Working through a nanobody interface with a TrmB domain protein

The starting design is a 122-residue nanobody that lies across a largely helical surface of its target, the transcription regulator TrmB N-terminal domain-containing protein from Candidatus Diapherotrites.

Starting design: EVQLQASGGGFVQPGGSLRLSCAASGATSNTVYMGWFRQAPGKEREFVSAISARRPDRHYYADSVKGRFTISRDNSKNTVYLQMNSLRAEDTATYYCAWLVLLSSGDLKKYWGQGTQVTVSS

Target: MNSSTLSQKEQDIFALILESWPTSAVEIAEHFGEDLSSRESKKKASTKYSYYLQKLVEKHLLMSKRVGNALIVWPVRAEKLRTIHNILENEVQ

The predicted pose of the binder on its target:
């Protein structure tokens, strides 16, 4: 029961994904201000955030697909969130 | 728990302007979207505008208000604004703010303010 609660970091990452899906670990790391200036720092940041994405997938909040070297994620309930977005998007499109 | 206080409504002549504010208090750190709805007497509540908490370039408007209304946010004050210009009689309604918040369970919850009255008449 208590083990199903998201940590604050998991909440921060998931909230960002809900506003910016589909996305990847590198894009998320960029949002949180990680150093992406070198190949090494980018790989380090990607590994850090992939850990959190895998945790959210294990909790059944995200779907994932590997496209080349990137793990791409989106919310499990994308059609429900797309419906919310469709209500919101009626005025953008 | 999130509590919303909407303000800025009033009486205005056609063609006039008003700025609505909606301030949030409580556990707002995981807000995803903030927006405005309105309801005129005898009508269903309708969407007016919304903005992403983290992506201010992601904002949305009902067709009936595009070009006249502008949504904006100030995250340091936990406040969303609706600048309403070129007001028309058909804009008369109670305006409600709404916040969509991610809970620690992973569920999304929508919170509603009490509303503020906007009346556009000669």
């Amino acid at each position: 029961m208590n083990s199903s609660t998201l940590s604050q970091k998991e909440q921060d990452i998931f909230a960002l994904i809900l506003e910016s899906w589909p996305t990847s670990a590198v894009e998320i790391a960029e949002h949180f201000g990680e150093d992406l200036s070198s190949r090494e720092s980018k790989k380090k940041a990607s590994t850090k955030y992939s850990y959190y994405l895998q945790k959210l997938v294990e909790k059944h909040l995200l779907m994932s697909k590997r496209v080349g070297n990137a793990l791409i994620v989106w919310p499990v309930r994308a059609e429900k969130l797309r419906t919310i977005h469709n209500i919101l998007e009626n005025e953008v499109q | 728990e999130v509590q919303l206080q909407a303000s800025g409504g009033g009486f205005v002549q056609p063609g006039g302007s008003l700025r609505l504010s909606c301030a949030a208090s409580g556990a707002t750190s995981n807000t995803v979207y903030m927006g405005w709805f309105r309801q005129a007497p005898g009508k269903e509540r309708e969407f007016v505008s919304a903005i992403s908490a983290r992506r201010p370039d992601r904002h949305y408007y009902a067709d009936s208000v595009k070009g006249r209304f502008t949504i904006s946010r100030d995250n340091s004050k936990n406040t969303v604004y609706l600048q309403m210009n070129s007001l028309r009689a058909e804009d008369t309604a109670t305006y409600y703010c709404a916040w969509l918040v991610l809970l620690s369970s992973g569920d999304l919850k929508k919170y509603w303010g009490q509303g503020t009255q906007v009346t556009v008449s000669s």

All structures and binding outcomes here are computed predictions, not measurements. Residues are numbered sequentially along each chain, without an antibody numbering scheme.

The binder's three loops, CDR1 to CDR3, gather around one target helix. Its Val32, Leu102 and Leu108 meet target Leu18, while CDR2 surrounds target Glu19 with hydrogen bonds and a salt bridge from Arg54. The binder's framework residues Phe47 and Tyr60 rest on a second patch, around Leu88 near the target's C-terminus.

Does L108F make the binder less effective at binding the target? Yes, it is predicted to be far less effective. Leu108 in CDR3 rests against target Leu18, and the mutant cannot be placed reliably on the target. A rigid ring may be too bulky here, though there are no new contacts to confirm it. The starting design remains the current lead.

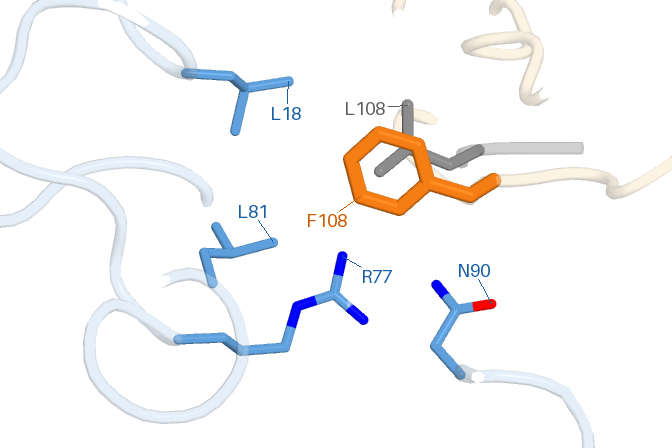
L108F near target Leu18, Arg77, Leu81 and Asn90, with the old side chain gray, the new one orange and target residues blue. Dashes in these pictures mark polar contacts in a single prediction; only those that persist from model to model count as bonds in the text.

Is the effect of Y33M on affinity positive, negative, or null? Negative, in the prediction, so Tyr33 stays. This CDR1 tyrosine lies against target Leu88, and methionine reaches both that residue and target Ile84. However, Phe47 leaves target Leu88, and Ala53 and Arg54 lose their backbone hydrogen bonds to target Glu19. A flexible chain may brace the interface less well than a ring.

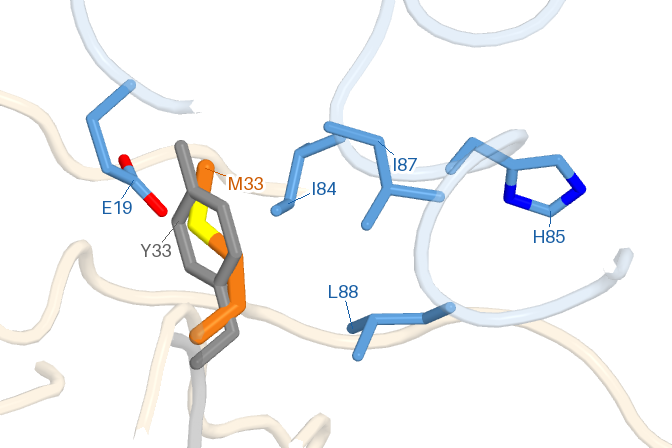
Y33M with target Glu19, Ile84, Ile87 and Leu88.

How does R55Y+L103F affect recognition of the target? Predicted recognition suffers, and the pair is dropped. In CDR2, Arg55's hydrogen bond to target Ser20 gives way to tyrosine packing against target Leu16 and Glu19, while position 103 in CDR3 stays peripheral. Arg54 gains a salt bridge to target Asp12, but the same two backbone bonds to target Glu19 disappear, which may outweigh the gains. Neither change can be blamed separately.

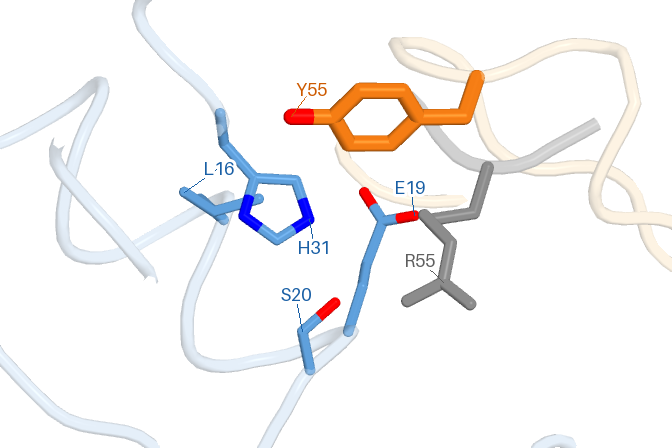
R55Y beside target Leu16, Glu19, Ser20 and His31.

Is binding diminished in the N30A+S52G mutant? No, modelled binding is enhanced, and this becomes the current lead. Asn30 in CDR1 gives up a hydrogen bond to target Gln11, and Ser52 in CDR2 gives up one to target Glu19. Meanwhile Arg54 gains contact with target Ala15, and Arg55 adds a backbone bond to target Glu19. The smaller residues may together let the loops settle more favorably against the helix.

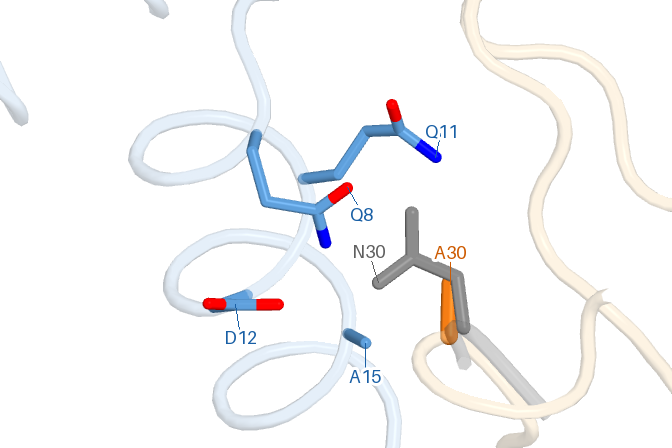
N30A with target Gln8, Gln11, Asp12 and Ala15.

Does Y33F+L102F tend to improve or spoil binding? It is predicted to spoil it badly, so the current lead stands. Tyr33 by now sits against target Ile84 and Ile87, and Leu102 in CDR3 nestles among target Gln11, Phe14, Ala15 and Leu18. The mutant has no dependable bound arrangement. Crowding at the closely surrounded position 102 is plausible, although this pair cannot separate it from the loss of the tyrosine hydroxyl.

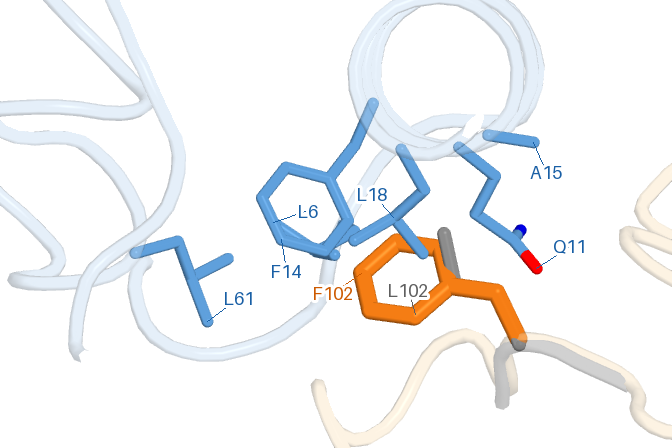
L102F among target Gln11, Phe14, Ala15 and Leu18.

Does L102V leave the target bound more firmly than the current lead does? Yes, more firmly by prediction, and the change is carried forward. Valine keeps leucine's contacts with target Gln11, Phe14 and Ala15 but no longer reaches target Leu18. The shorter side chain seems to let CDR1 approach: Ser29 gains a hydrogen bond to target Asp12, Ala30 meets target Gln11, and Val32 meets target Glu19.

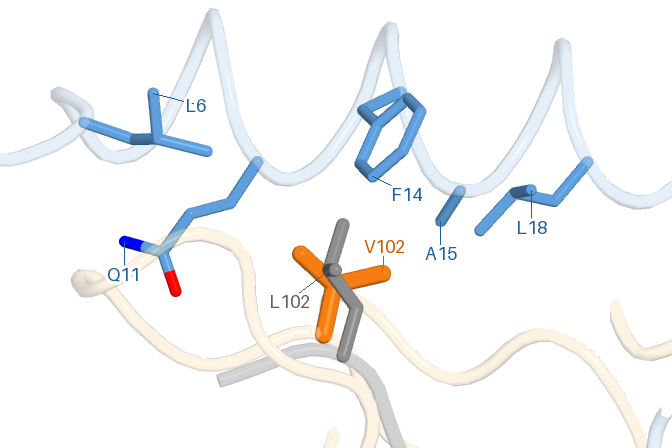
L102V among target Leu6, Gln11, Phe14, Ala15 and Leu18.

Does G52N render the binder less effective? Yes, it is expected to be less effective, and glycine is kept. Gly52 only grazes target Glu19, whereas asparagine presses against it and forms a hydrogen bond. Arg54 gains packing against that glutamate as Arg55 loses it. These contacts do not readily explain the decline, but they show that an added hydrogen bond need not help.

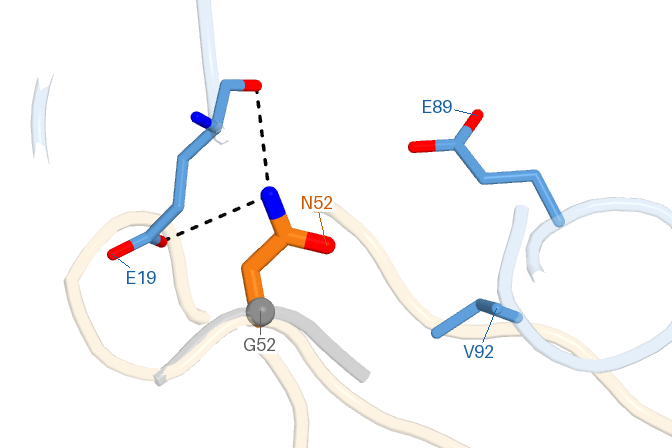
G52N with target Glu19, Glu89 and Val92.

Is the effect of S29G+V32I+L108S+K110R on affinity positive, negative, or null? Essentially null, as computed, so none is adopted. Ile32 keeps valine's contacts with target Ala15, Leu18 and Glu19. The other changes remove Ser29's hydrogen bonds to target Gln8 and Asp12, Leu108's packing against target Leu18, and Lys110's bond to the backbone of target Leu88. Either those contacts contribute little here, or opposing effects cancel.

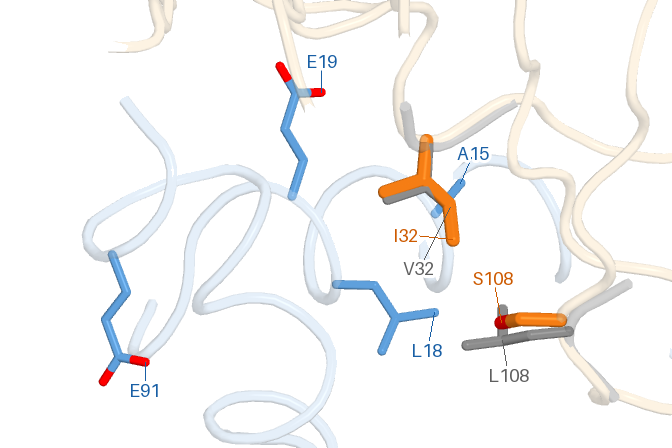
V32I and L108S with target Ala15, Leu18, Glu19 and Glu91.

What does L103G do to recognition of the target? Predicted recognition looks essentially the same, and the current lead is retained. Leucine and glycine alike only skim target Leu6 and Gln11, so the side chain probably does little work. Hydrogen bonds from Arg55 to target Ser20 and from Ser104 to target Gln11 vanish without evident net cost.

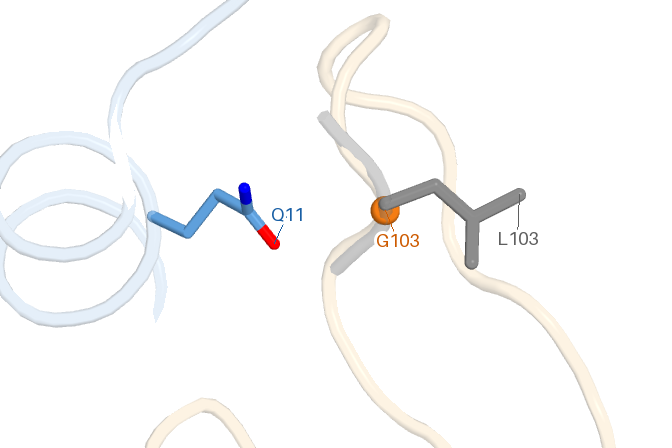
L103G beside target Gln11.

Is binding diminished in the Y33F+G52S mutant? No, modelled binding is about level, and the pair is set aside. Phe33 covers target Ile84 and Ile87 as tyrosine does, suggesting that the hydroxyl is dispensable and making L102F the likelier cause of the earlier collapse. Ser52 recovers its hydrogen bond to target Glu19 while Arg55 loses its backbone bond and packing there, perhaps an even trade.

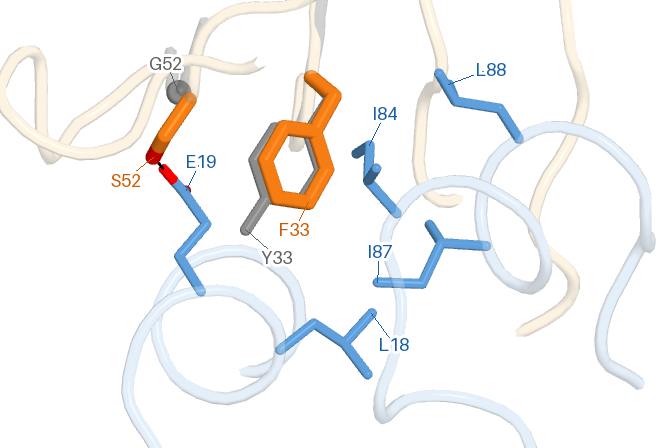
Y33F and G52S with target Leu18, Glu19, Ile84, Ile87 and Leu88.

Would D107R tend to improve binding or spoil it? It seems to do neither in the prediction, leaving the current lead in place. Asp107 in CDR3 has no lasting contact with the target, and arginine merely brushes target Val92. Reversing the charge apparently matters little while the residue has no close partner.

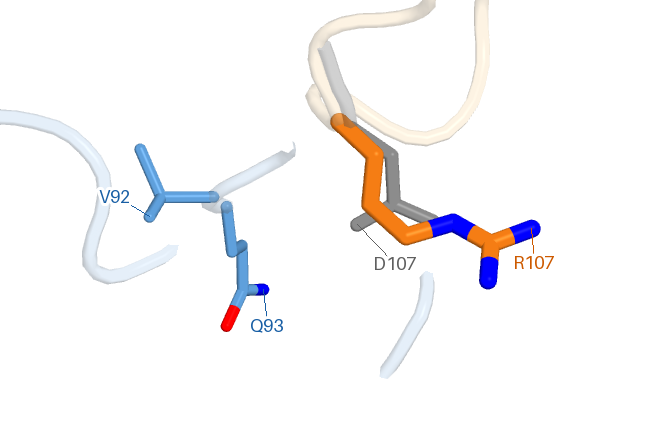
D107R near target Val92 and Gln93.

Does Y33F+L103G+D107R+K110F hold the target more firmly than the current lead does? Yes, it is predicted to hold more firmly, and all four changes are carried forward. Phe33 and Gly103 keep much the same contacts as their predecessors. In CDR3, Phe110 replaces lysine's hydrogen bond with nonpolar packing against target Leu88 and Val92. Arg107 now hydrogen-bonds to the backbone of target Asn90, Glu91 and Val92, despite the like charge of target Arg77 nearby.

Only K110F is untried in earlier mutants, so it is tempting to give it the credit, but nothing isolates it. The ring may secure the target's C-terminal tail while the flexible glycine helps bring Arg107 into reach.

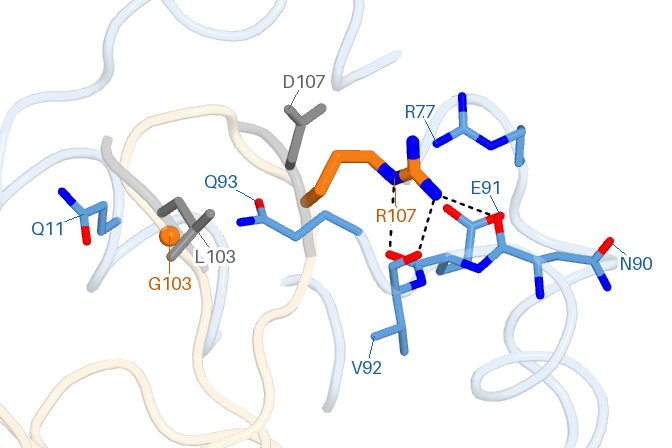
D107R and L103G with target Gln11, Arg77, Asn90, Glu91, Val92 and Gln93.

Does S29N+A53L+S104Y+L108H make the binder less effective? Yes, far less by prediction, and the mutant is discarded. All four original residues form hydrogen bonds: Ser29 to target Gln8 and Asp12, Ala53 to target Glu19, Ser104 to target Leu6, and Leu108, now alongside the tail, to target Glu91 and Gln93. The last three use their backbones, which larger side chains could push out of register. No trustworthy complex emerges, so the cause stays uncertain.

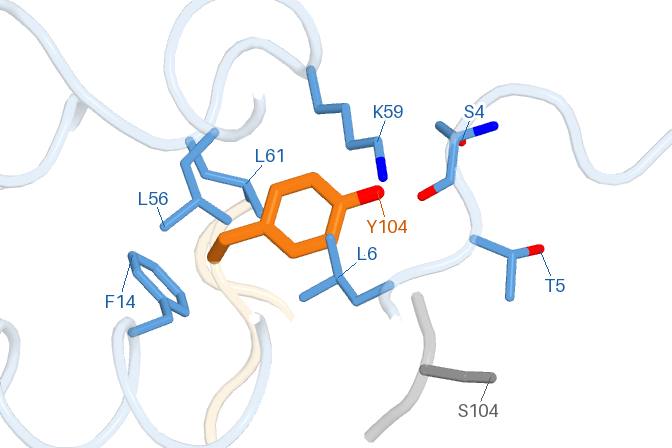
S104Y laid onto the earlier design's pose, near target Ser4, Thr5, Leu6, Phe14 and Leu61.

Is the effect of R54K+V102A+G103S+S105Y on affinity positive, negative, or null? Strongly negative, as computed, and the current lead stays. Arg54 lies along target Ala15 and Leu16 and pairs with target Glu19, Val102 fits against the same helix, and Ser105 hydrogen-bonds to target Gln93. Lysine lacks arginine's broad bonding group, alanine may leave a gap, and tyrosine may crowd the tail. Without a credible bound structure, none of the four changes can be singled out.

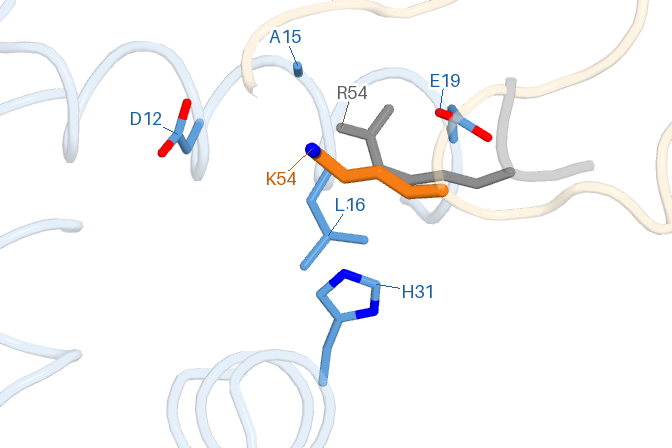
R54K with target Asp12, Ala15, Leu16 and Glu19.

How does F33M affect recognition of the target? Modelled recognition suffers, so phenylalanine remains. The ring spans target Ile84 and Ile87, while methionine holds only the former. The framework contacts shift too: Phe37 and Arg45 gain target Val92, but Phe47 loses target Ile84 and Tyr60 loses target Thr83. As with Y33M, a ring appears to seat the binder better.

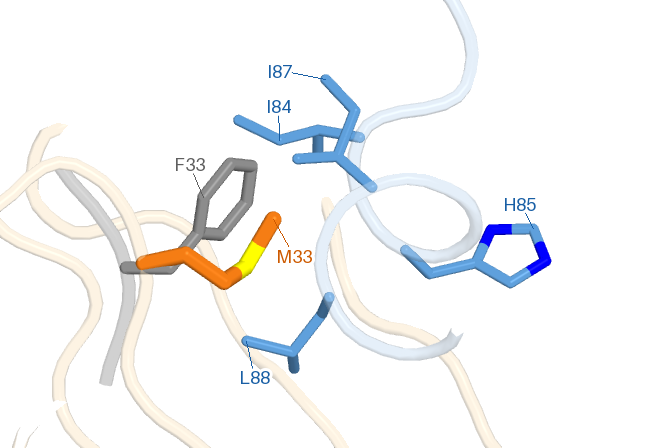
F33M beside target Ile84, His85, Ile87 and Leu88.

Does G103T leave the target bound more firmly than the current lead does? No, about as firmly in the prediction, and glycine stays. Threonine likewise makes only glancing contact with target Leu6 and Gln11. Arg107 loses its bond to target Asn90 and its packing against target Glu91 and Gln93, suggesting that not all its contacts are essential.

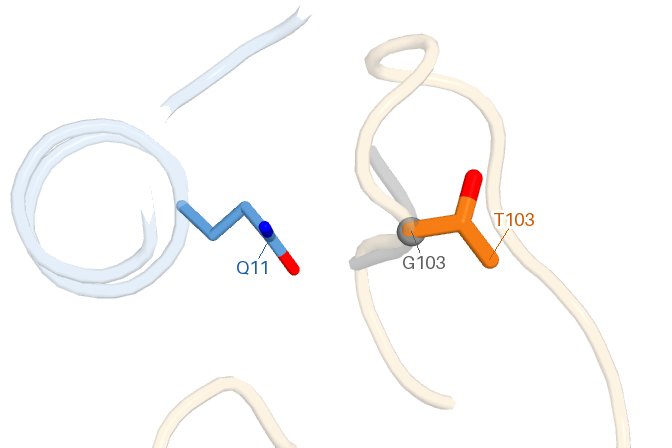
G103T beside target Gln11.

The best design overall carries N30A+Y33F+S52G+L102V+L103G+D107R+K110F. It is predicted to bind far better than the starting design, and its interface is modelled with confidence.

Final design: EVQLQASGGGFVQPGGSLRLSCAASGATSATVFMGWFRQAPGKEREFVSAIGARRPDRHYYADSVKGRFTISRDNSKNTVYLQMNSLRAEDTATYYCAWLVVGSSGRLKFYWGQGTQVTVSS

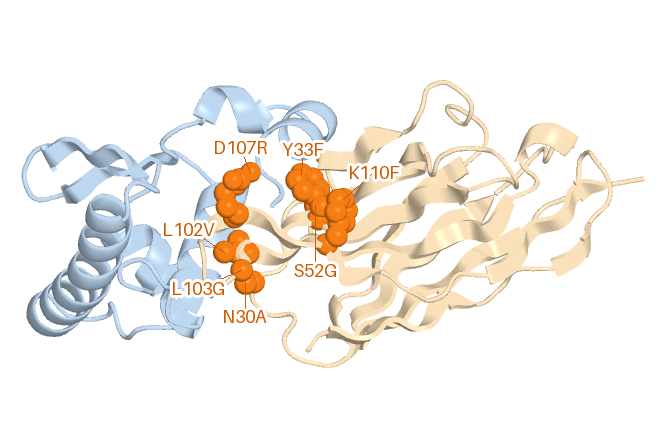
The whole final complex, with the target pale blue, the binder pale orange and side chains that differ from the start as orange spheres.

The predictions favor a binder that fits closely along the target helix from Gln11 to Glu19. On the binder, that means small residues at 30 and 52, a branched nonpolar side chain at 32, a compact valine at 102, and Arg54 with the neighboring backbone holding target Glu19. At the second patch, they favor an aromatic ring at binder position 33 over target Ile84 and Ile87. Phe110 and Arg107, favored as part of a combination, engage the target's tail alongside the backbone of binder Leu108.

Binder position 103 is permissive, accepting leucine, glycine or threonine. The predictions argue against methionine at 33, asparagine at 52, phenylalanine at 108 and probably at 102, and enlarging several residues whose backbones bond to the target at once.